User: The target is a hemerythrin domain-containing protein from Oxalobacteraceae.

Target sequence: MTTTVTQDAIALLKADHREAEDLFAQYEKLKDTDKTQEKFEIAKKVCGALLIHMEIEEKLFYPRVRGAVHDDDLVNEAVVEHAGAKELIEQLGALKPDDPMFDAKIKVLSEQIEHHVEEEEKEMFPKAETSGLNLDQLGEELFTAKNKLRVEHGMPPA

Starting nanobody, numbered sequentially along the chain: QVQLVESGGGLVQAGGSLRLSCAASGSIRNIFLMGWYRQAPGKQRELVAAIWRNGDTDYADSVKGRFTISRDNAKNTVYLQMNSLKPGDTAVYYCNLFSITRRGVYDYWGQGTQVTVSS

Predicted structure:
Amino acid sequence: MTTTVTQDAIALLKADHREAEDLFAQYEKLKDTDKTQEKFEIAKKVCGALLIHMEIEEKLFYPRVRGAVHDDDLVNEAVVEHAGAKELIEQLGALKPDDPMFDAKIKVLSEQIEHHVEEEEKEMFPKAETSGLNLDQLGEELFTAKNKLRVEHGMPPA
Amino acid sequence: QVQLVESGGGLVQAGGSLRLSCAASGSIRNIFLMGWYRQAPGKQRELVAAIWRNGDTDYADSVKGRFTISRDNAKNTVYLQMNSLKPGDTAVYYCNLFSITRRGVYDYWGQGTQVTVSS
């Protein structure tokens, strides 16, 4: 008999953070090269992953944290940081990959995401872990929503 | 849900022409990029031609002057006119439709259509 391995909500979100960090590191190795197609493919992957990650946080995770942790400032700040990241992603989507601003916007996006991730993992996530939330059930909900969004966006399943 | 429906592939003699088309089924707005890629056996998929939202086009060096990409925005359809075909153009051709928005990245691919150029 096999047991289904279930990631809890925090583990799932942290895995998304590691994926984004890895993709940004891959991009950094290509910065200042003429490998425009490879750079574009990495940018598509990280932007797509980030947008889905931010949506499941805003629709599912943050409302549960807000209700359980009673620290609206943490959630409000995270949502504002998401808005900044989404703006940069939209701007990237209007640029050809050989535009000089493409590398610059990826760099700024990576810096904003790094700051955002650090605040979540050092402040918000520990509070969520001690809040009494059913993180296993929330993890299942996040995983389901993530896969649904990936299908809607034409991306492979997670 | 969006599906891409490709047509126009087939067998043609060297020097001949084919016109590929790719229509998006479903509702897609703010298409950023539409394009054609190709993959020959044992090779990586490569960009052939792309048309960006602003109307700019990009072509692989190997097809410049012979292939022309165009689009019909009202029908969300992209075309690839392939002239002066060479045996080296033989490949499966894939349509791609791409959009980045504040709400998501939309990266759809067709199933591919075979183009075979005989010498």
């Amino acid at each position: 008999m096999t047991t289904t391995v279930t990631q809890d909500a925090i583990a799932l979100l942290k895995a998304d953070h590691r994926e984004a960090e890895d993709l940004f590191a891959q991009y950094e190795k290509l910065k200042d090269t003429d490998k425009t197609q490879e750079k574009f493919e990495i940018a598509k992957k990280v932007c797509g992953a980030l947008l889905i990650h931010m949506e499941i946080e805003e629709k599912l995770f943050y409302p549960r944290v807000r209700g359980a942790v009673h620290d609206d400032d943490l959630v409000n700040e995270a949502v504002v940081e998401h808005a900044g990241a989404k703006e940069l992603i939209e701007q990237l989507g209007a640029l050809k990959p050989d535009d000089p601003m493409f590398d610059a916007k990826i760099k700024v996006l990576s810096e904003q995401i790094e700051h955002h991730v650090e605040e979540e993992e050092k402040e918000m996530f520990p509070k969520a872990e001690t809040s009494g939330l059913n993180l296993d059930q929330l993890g299942e909900e996040l995983f389901t929503a993530k896969n649904k969004l990936r299908v809607e966006h034409g991306m492979p399943p997670a | 849900q969006v599906q891409l429906v490709e047509s126009g592939g087939g067998l043609v003699q060297a020097g001949g022409s084919l016109r590929l088309s790719c229509a998006a089924s479903g509702s897609i707005r703010n298409i950023f990029l539409m394009g054609w890629y190709r993959q020959a056996p044992g090779k990586q998929r490569e960009l052939v031609a792309a048309i960006w939202r602003n109307g700019d086009t990009d072509y692989a060096d190997s097809v410049k002057g012979r292939f022309t990409i165009s689009r019909d925005n009202a029908k969300n359809t992209v075309y690839l006119q392939m002239n002066s075909l060479k045996p080296g153009d033989t490949a499966v051709y894939y349509c791609n439709l791409f959009s980045i928005t504040r709400r998501g990245v939309y990266d759809y691919w067709g199933q591919g259509t075979q183009v075979t150029v005989s010498s």

Every structure and binding outcome here comes from computation rather than experiment.

Is the Phe98Trp plus Gly104Phe mutant worth pursuing for binding? In the binder's CDR3, Phe98 rests against target Phe40 and Lys44, while Gly104 only grazes target Leu51 and His153.

Model: Not for binding; it is predicted to be about unchanged. Trp98 keeps the old partners and adds target Gly93, and Phe104 lies against target Glu55, Leu149 and His153. The larger rings touch more of the target without an evident benefit, so the starting design remains the running best.

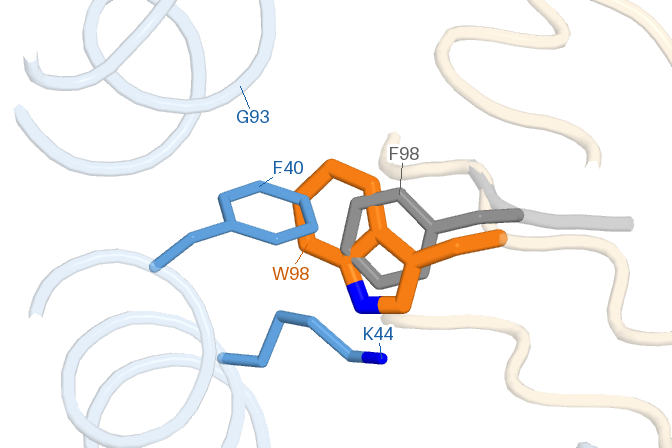
Phe98Trp beside target Phe40, Lys44 and Gly93, with the old side chain gray, the new one orange and target residues blue. Dashes in these pictures mark polar contacts in a single prediction; the discussion ignores those that don't recur across predictions.

User: If we make Phe32Trp in CDR1, do we lose affinity? Phe32 sits against target Gly93 and Ala94.

Model: No, predicted affinity rises greatly, and this mutant becomes the running best. Trp32 contacts target Phe40, Lys44, Leu92, Gly93 and Phe102, and hydrogen-bonds to the backbone of target Leu95. The indole probably fills the space between helices more fully, and it has an NH donor that phenylalanine lacks. The gain comes despite the loss of a salt bridge from binder Asp107 to target Lys44.

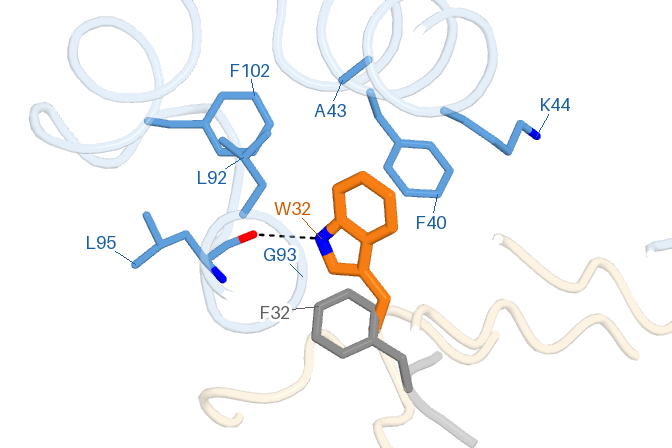
Phe32Trp among target Phe40, Lys44, Leu92, Gly93, Leu95 and Phe102.

User: Classify the effect of Trp32Ser plus Trp52Met on binding as increased, decreased or unchanged. Trp32 makes the contacts just described, and Trp52 in CDR2 lies against target Thr36, Phe40, Lys96 and Pro97.

Model: Decreased, and sharply, in the prediction. The mutant has no reliable modelled placement, so its contacts cannot be described. Removing both large rings around target Phe40 probably strips out much of the interface's core, though the paired edits do not show each one's share.

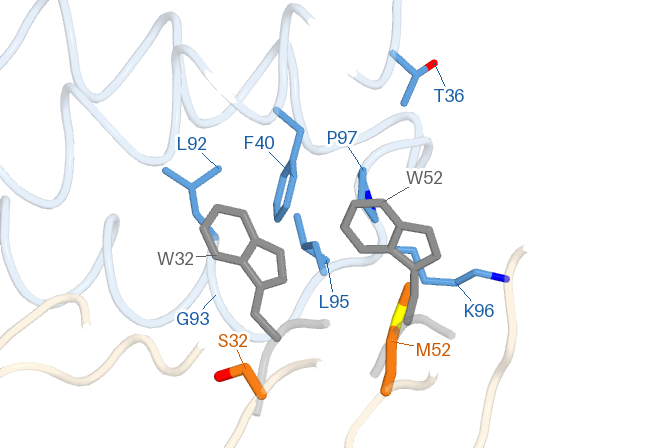
Trp32Ser and Trp52Met with target Thr36, Phe40, Leu92, Gly93, Lys96 and Pro97.

User: Is Arg102Gly worth pursuing? This CDR3 arginine lies along target Lys86 and forms salt bridges with target Glu87 and Glu90.

Model: Not for binding, which is computed to stay about the same. Gly102 only brushes target Leu51, Lys86 and Glu90. The lost salt bridges seem to contribute little overall, perhaps because water competes for those charges and a long side chain is costly to immobilize. The running best keeps Arg102.

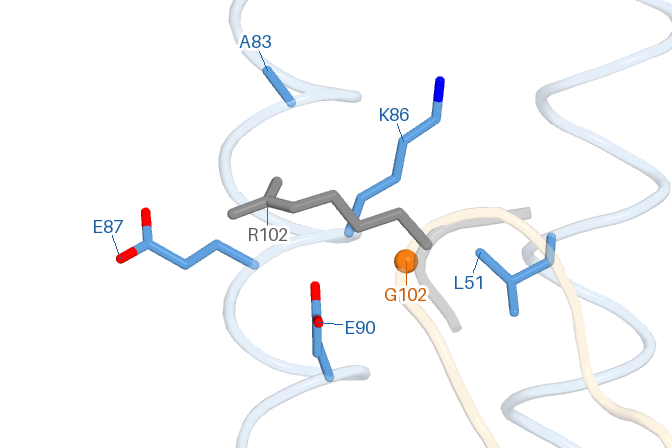
Arg102Gly near target Leu51, Lys86, Glu87 and Glu90.

User: If we make Trp52Tyr, do we lose affinity? It puts a different aromatic at the position touching target Thr36, Phe40, Lys96 and Pro97.

Model: Yes, predicted affinity falls steeply, and no dependable bound arrangement emerges. An aromatic ring alone is apparently insufficient. Tyrosine's single ring may cover too little of the surface between the target's helix and loop, so Trp52 stays.

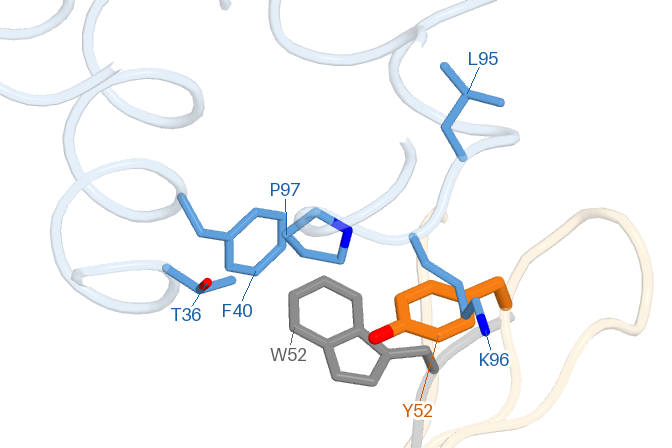
Trp52Tyr with target Thr36, Phe40, Lys96 and Pro97.

User: How would you classify binding after Asn30Ser: increased, decreased or unchanged? Asn30 in CDR1 hydrogen-bonds to target Glu90.

Model: Essentially unchanged, as modelled. The shorter Ser30 has no persistent contact with the target, which suggests that the hydrogen bond is worth little more than the bonds both partners can make with water. The edit is not carried forward.

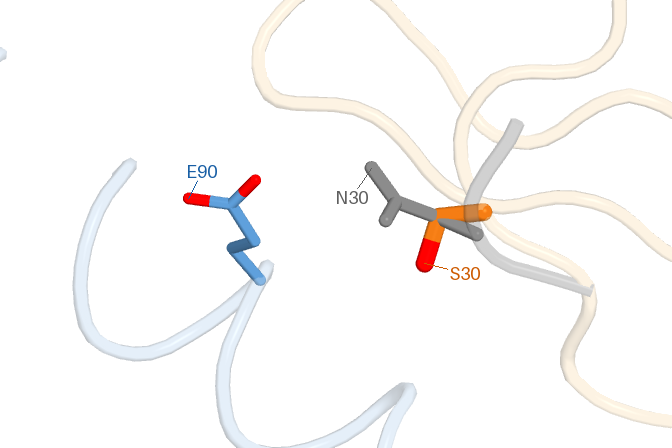
Asn30Ser near target Glu90.

User: Is Trp52Tyr worth pursuing when paired with Arg53His? Trp52 covers the target patch around Phe40 and Pro97, and its CDR2 neighbor Arg53 leans on target Ala94.

Model: No, this mutant is predicted to bind far worse, and its position on the target is uncertain. Trp52Tyr alone already gives a large drop, so it probably suffices to explain this one. His53 does not rescue it, and its own effect cannot be separated.

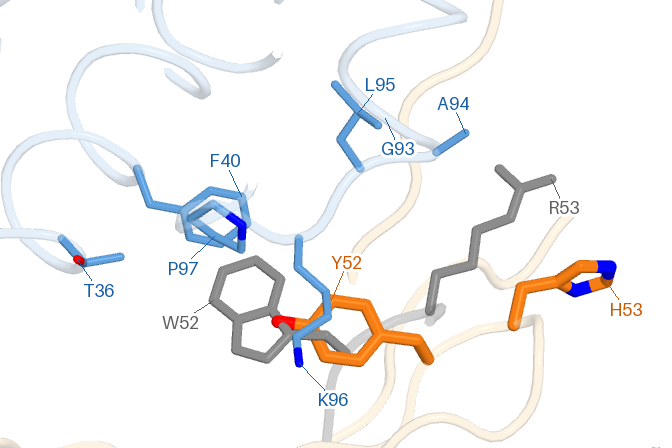
Trp52Tyr and Arg53His with target Thr36, Phe40, Ala94, Lys96 and Pro97.

User: Does Trp52Ile cost us affinity? The side chain facing target Thr36, Phe40, Lys96 and Pro97 becomes branched and aliphatic.

Model: Yes, expected affinity drops a long way, with no trustworthy complex to inspect. Like tyrosine and methionine, isoleucine offers nonpolar surface but is smaller than tryptophan. The likely requirement here is the broad, flat shape of the indole.

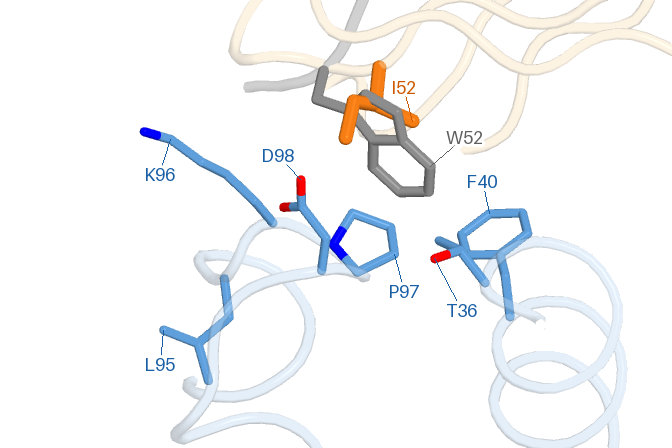
Trp52Ile with target Thr36, Phe40, Leu95, Lys96 and Pro97.

User: Classify the effect of Leu33Arg on binding. Leu33 in CDR1 touches target Phe40.

Model: Increased, according to the prediction. Arg33 still rests on target Phe40 and adds a hydrogen bond to target Gln37. Its long stem can plausibly do leucine's job while its charged tip reaches a polar partner. Elsewhere, binder Ile100 picks up target Cys47, and binder Trp32 loses touch with target Lys44. The running best now carries Phe32Trp and Leu33Arg.

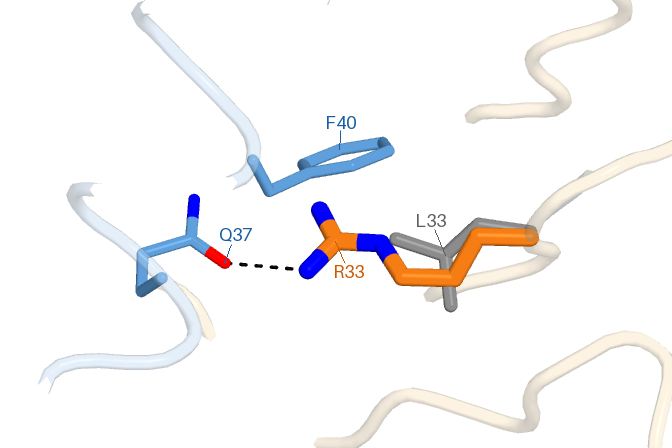
Leu33Arg beside target Gln37 and Phe40.

User: Is the Arg53Ser plus Gly104Leu mutant worth pursuing? Arg53 contacts target Ala94, and Gly104 skims target Leu51 and His153.

Model: No, its modelled binding is worse. Ser53 hydrogen-bonds to the backbone of target Gly93, and Leu104 meets target His153. Binder Asp107 regains its salt bridge with target Lys44 but loses its backbone hydrogen bond to target His153. Losing that bond or the Ala94 contact may outweigh the additions, but neither edit can be singled out.

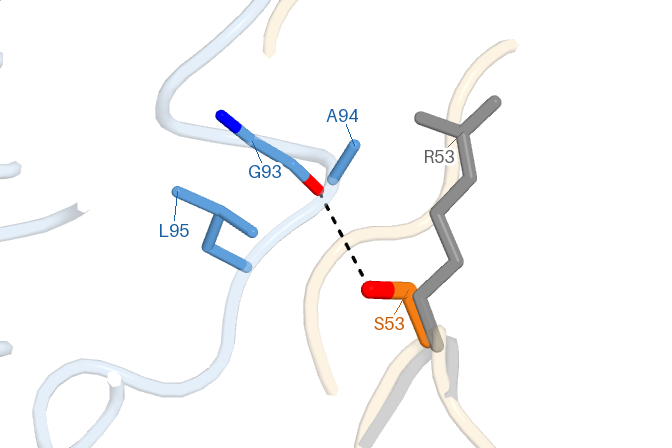
Arg53Ser beside target Gly93, Ala94 and Leu95.

User: If we make Asp56Gly and Thr101Leu, do we lose affinity? Asp56 in CDR2 lies against target Lys96, while Thr101 in CDR3 scarcely reaches target Leu51.

Model: Yes, computed affinity falls. Gly56 keeps only faint contact with target Lys96, and Leu101 engages target Leu51 no better than threonine does. The salt bridge from binder Asp107 to target Lys44 returns without making up the difference. Removing a negative charge beside the target's Lys96 is a plausible cause, although the leucine could also contribute.

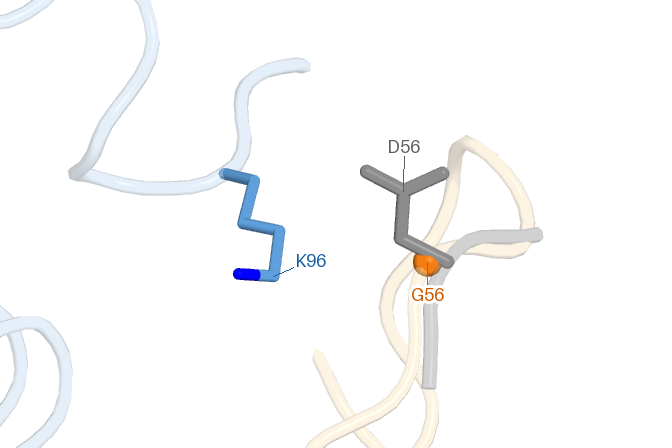
Asp56Gly near target Lys96.

User: Is binding increased, decreased or unchanged by Asp58Gln? Asp58 in CDR2 forms a salt bridge with target Lys96.

Model: Predicted binding is decreased. Neutral Gln58 gives up the salt bridge and merely grazes target Thr36 and Gln37. Because the edit stands alone, it is more direct evidence that the target's Lys96 favors an acidic partner. Asp58 stays.

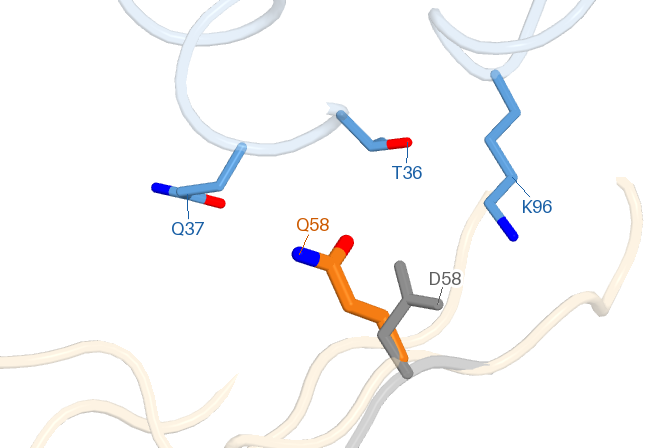
Asp58Gln with target Thr36, Gln37 and Lys96.

User: Is Trp52Met plus Ile100Thr worth pursuing? Trp52 spans target Thr36, Phe40, Lys96 and Pro97, and Ile100 in CDR3 nestles against target Cys47, Ile89 and Gly93.

Model: No, it is expected to bind far worse, and the binder cannot be placed with any certainty. That matches every other mutant lacking Trp52. A smaller, more polar threonine may also suit Ile100's nonpolar surroundings poorly, but this pair does not establish that.

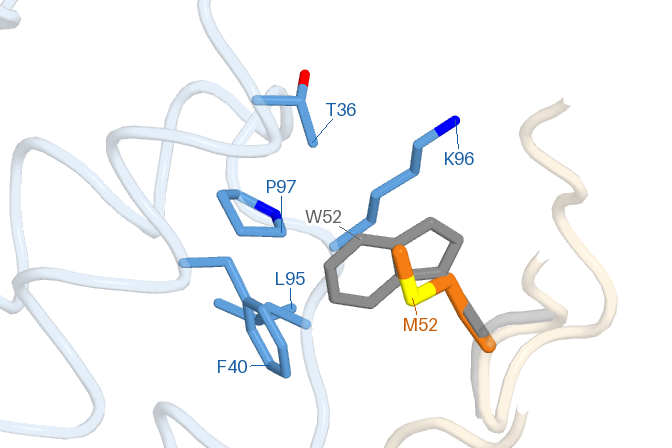
Trp52Met, laid onto the earlier design's pose, with target Thr36, Phe40, Lys96 and Pro97.

User: If we make Arg33Ile, do we lose affinity? Arg33 hydrogen-bonds to target Gln37 and rests on target Phe40.

Model: Yes, modelled affinity falls. Ile33 keeps the contact with target Phe40, but its side chain cannot form the hydrogen bond. Both leucine and isoleucine trail arginine here, supporting the idea that its advantage lies in reaching target Gln37.

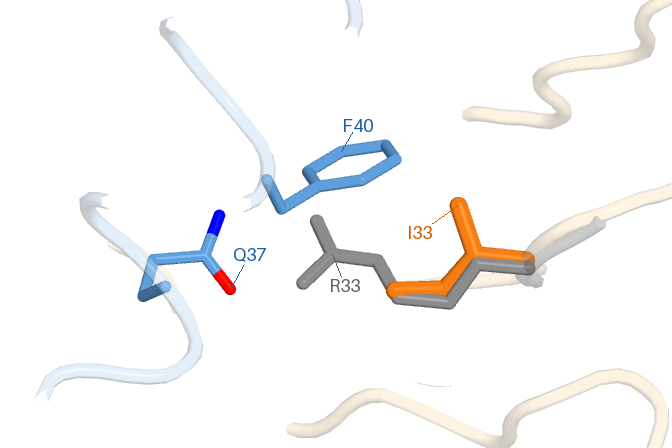
Arg33Ile beside target Gln37 and Phe40.

User: Classify the effect of Arg103Trp plus Tyr106Gln, both in CDR3. Arg103 has only glancing contact with target Leu51, Glu55 and His153, while Tyr106 lies against that histidine.

Model: About unchanged in predicted binding. Trp103 just brushes target Glu90 and His153, and Gln106 hardly reaches the histidine. Other contacts shift both ways: for example, binder Tyr37 gains a hydrogen bond to target Glu41, while binder Asn30 loses its bond to target Glu90. These changes may cancel out, and neither edit is kept.

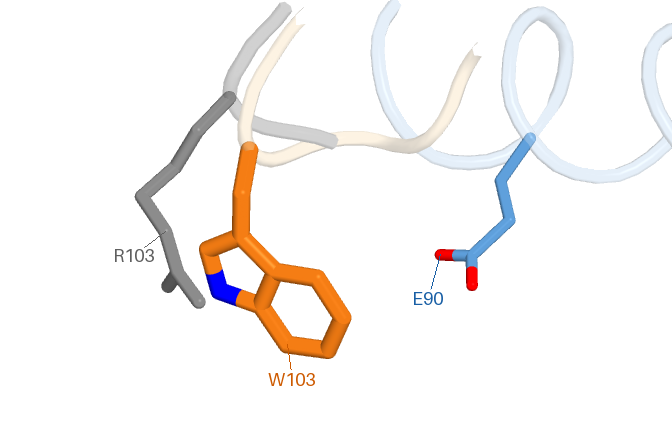
Arg103Trp near target Glu90.

User: Is the Val105Ala plus Tyr106Arg mutant worth pursuing? In CDR3, Val105 sits on target Cys47 and Gly48, and Tyr106 on target His153.

Model: Yes, it is predicted to bind better, and both edits join the running best. The Ala105 backbone hydrogen-bonds to target His153, while Arg106 both lies against that histidine and hydrogen-bonds to it. Binder Trp32 adds a bond to the backbone of target Leu92, and binder Ile100 reaches target Leu51. The smaller alanine may let the loop settle differently while arginine supplies a donor, but the credit belongs to the pair.

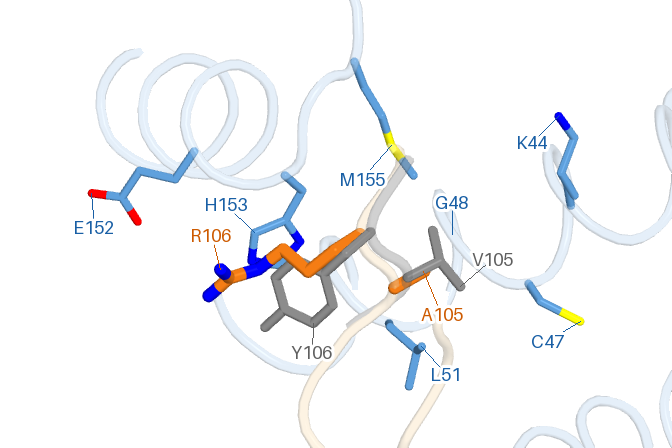
Val105Ala and Tyr106Arg with target Cys47, Gly48, Leu51, Glu152 and His153.

User: If we make Gly104Arg, do we lose affinity? Gly104 is only lightly in touch with target Leu51 and His153.

Model: No, predicted affinity is kept at about the same level. Arg104 leans on target His153, while binder Arg106 trades its hydrogen bond to that histidine for one to the backbone of target Glu152. This looks like a rearrangement with no net benefit, so the running best keeps Gly104.

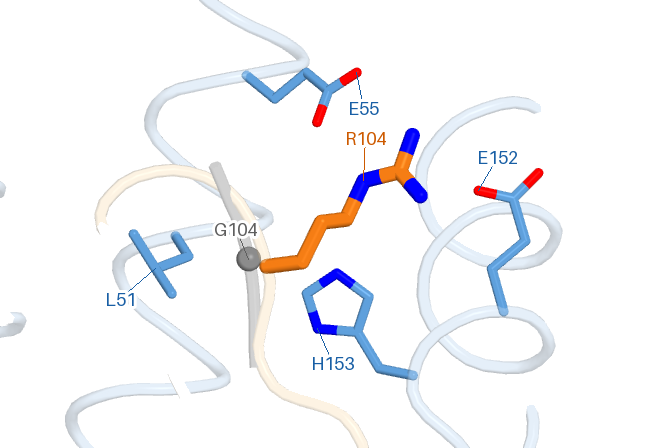
Gly104Arg with target Leu51, Glu55, Glu152 and His153.

User: Which design is best overall, and what does this target want from a binder?

Model: The best carries Phe32Trp, Leu33Arg, Val105Ala and Tyr106Arg. It is predicted to bind far better than the start, with a confidently modelled interface.

Final sequence: QVQLVESGGGLVQAGGSLRLSCAASGSIRNIWRMGWYRQAPGKQRELVAAIWRNGDTDYADSVKGRFTISRDNAKNTVYLQMNSLKPGDTAVYYCNLFSITRRGARDYWGQGTQVTVSS

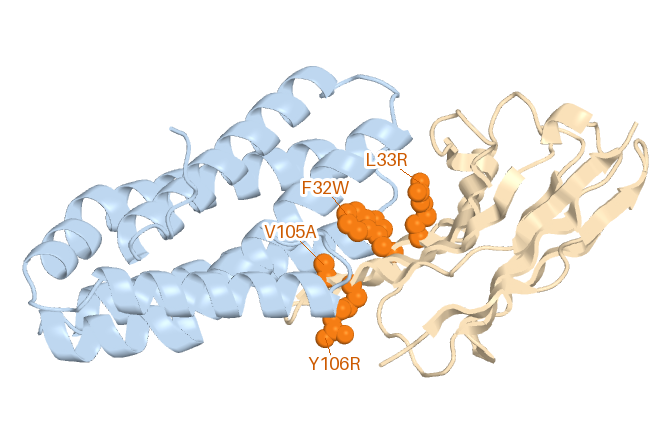
The whole final complex, with the target pale blue, the binder pale orange and side chains that differ from the start as orange spheres.

The predictions favor tryptophans at binder positions 32 and 52, flanking target Phe40. Trp32 offers bulk and hydrogen bonding to the target's backbone, while Trp52 offers a broad face toward target Lys96 and Pro97.

Around that core, they favor a long hydrogen-bond donor at binder position 33 for target Gln37, and an acid at 58, possibly also at 56, for target Lys96. In CDR3, they favor Ala105 together with Arg106 at target His153. Binder Phe98 and Ile100 supply nonpolar contacts, though neither is edited alone.

The changes to avoid for predicted affinity are shrinking Trp52, putting a purely aliphatic residue at 33 and neutralizing Asp58. Extra bulk at binder positions 98, 103 and 104 brings no computed gain in these mutants, and the polar contacts of either Asn30 or Arg102 appear dispensable.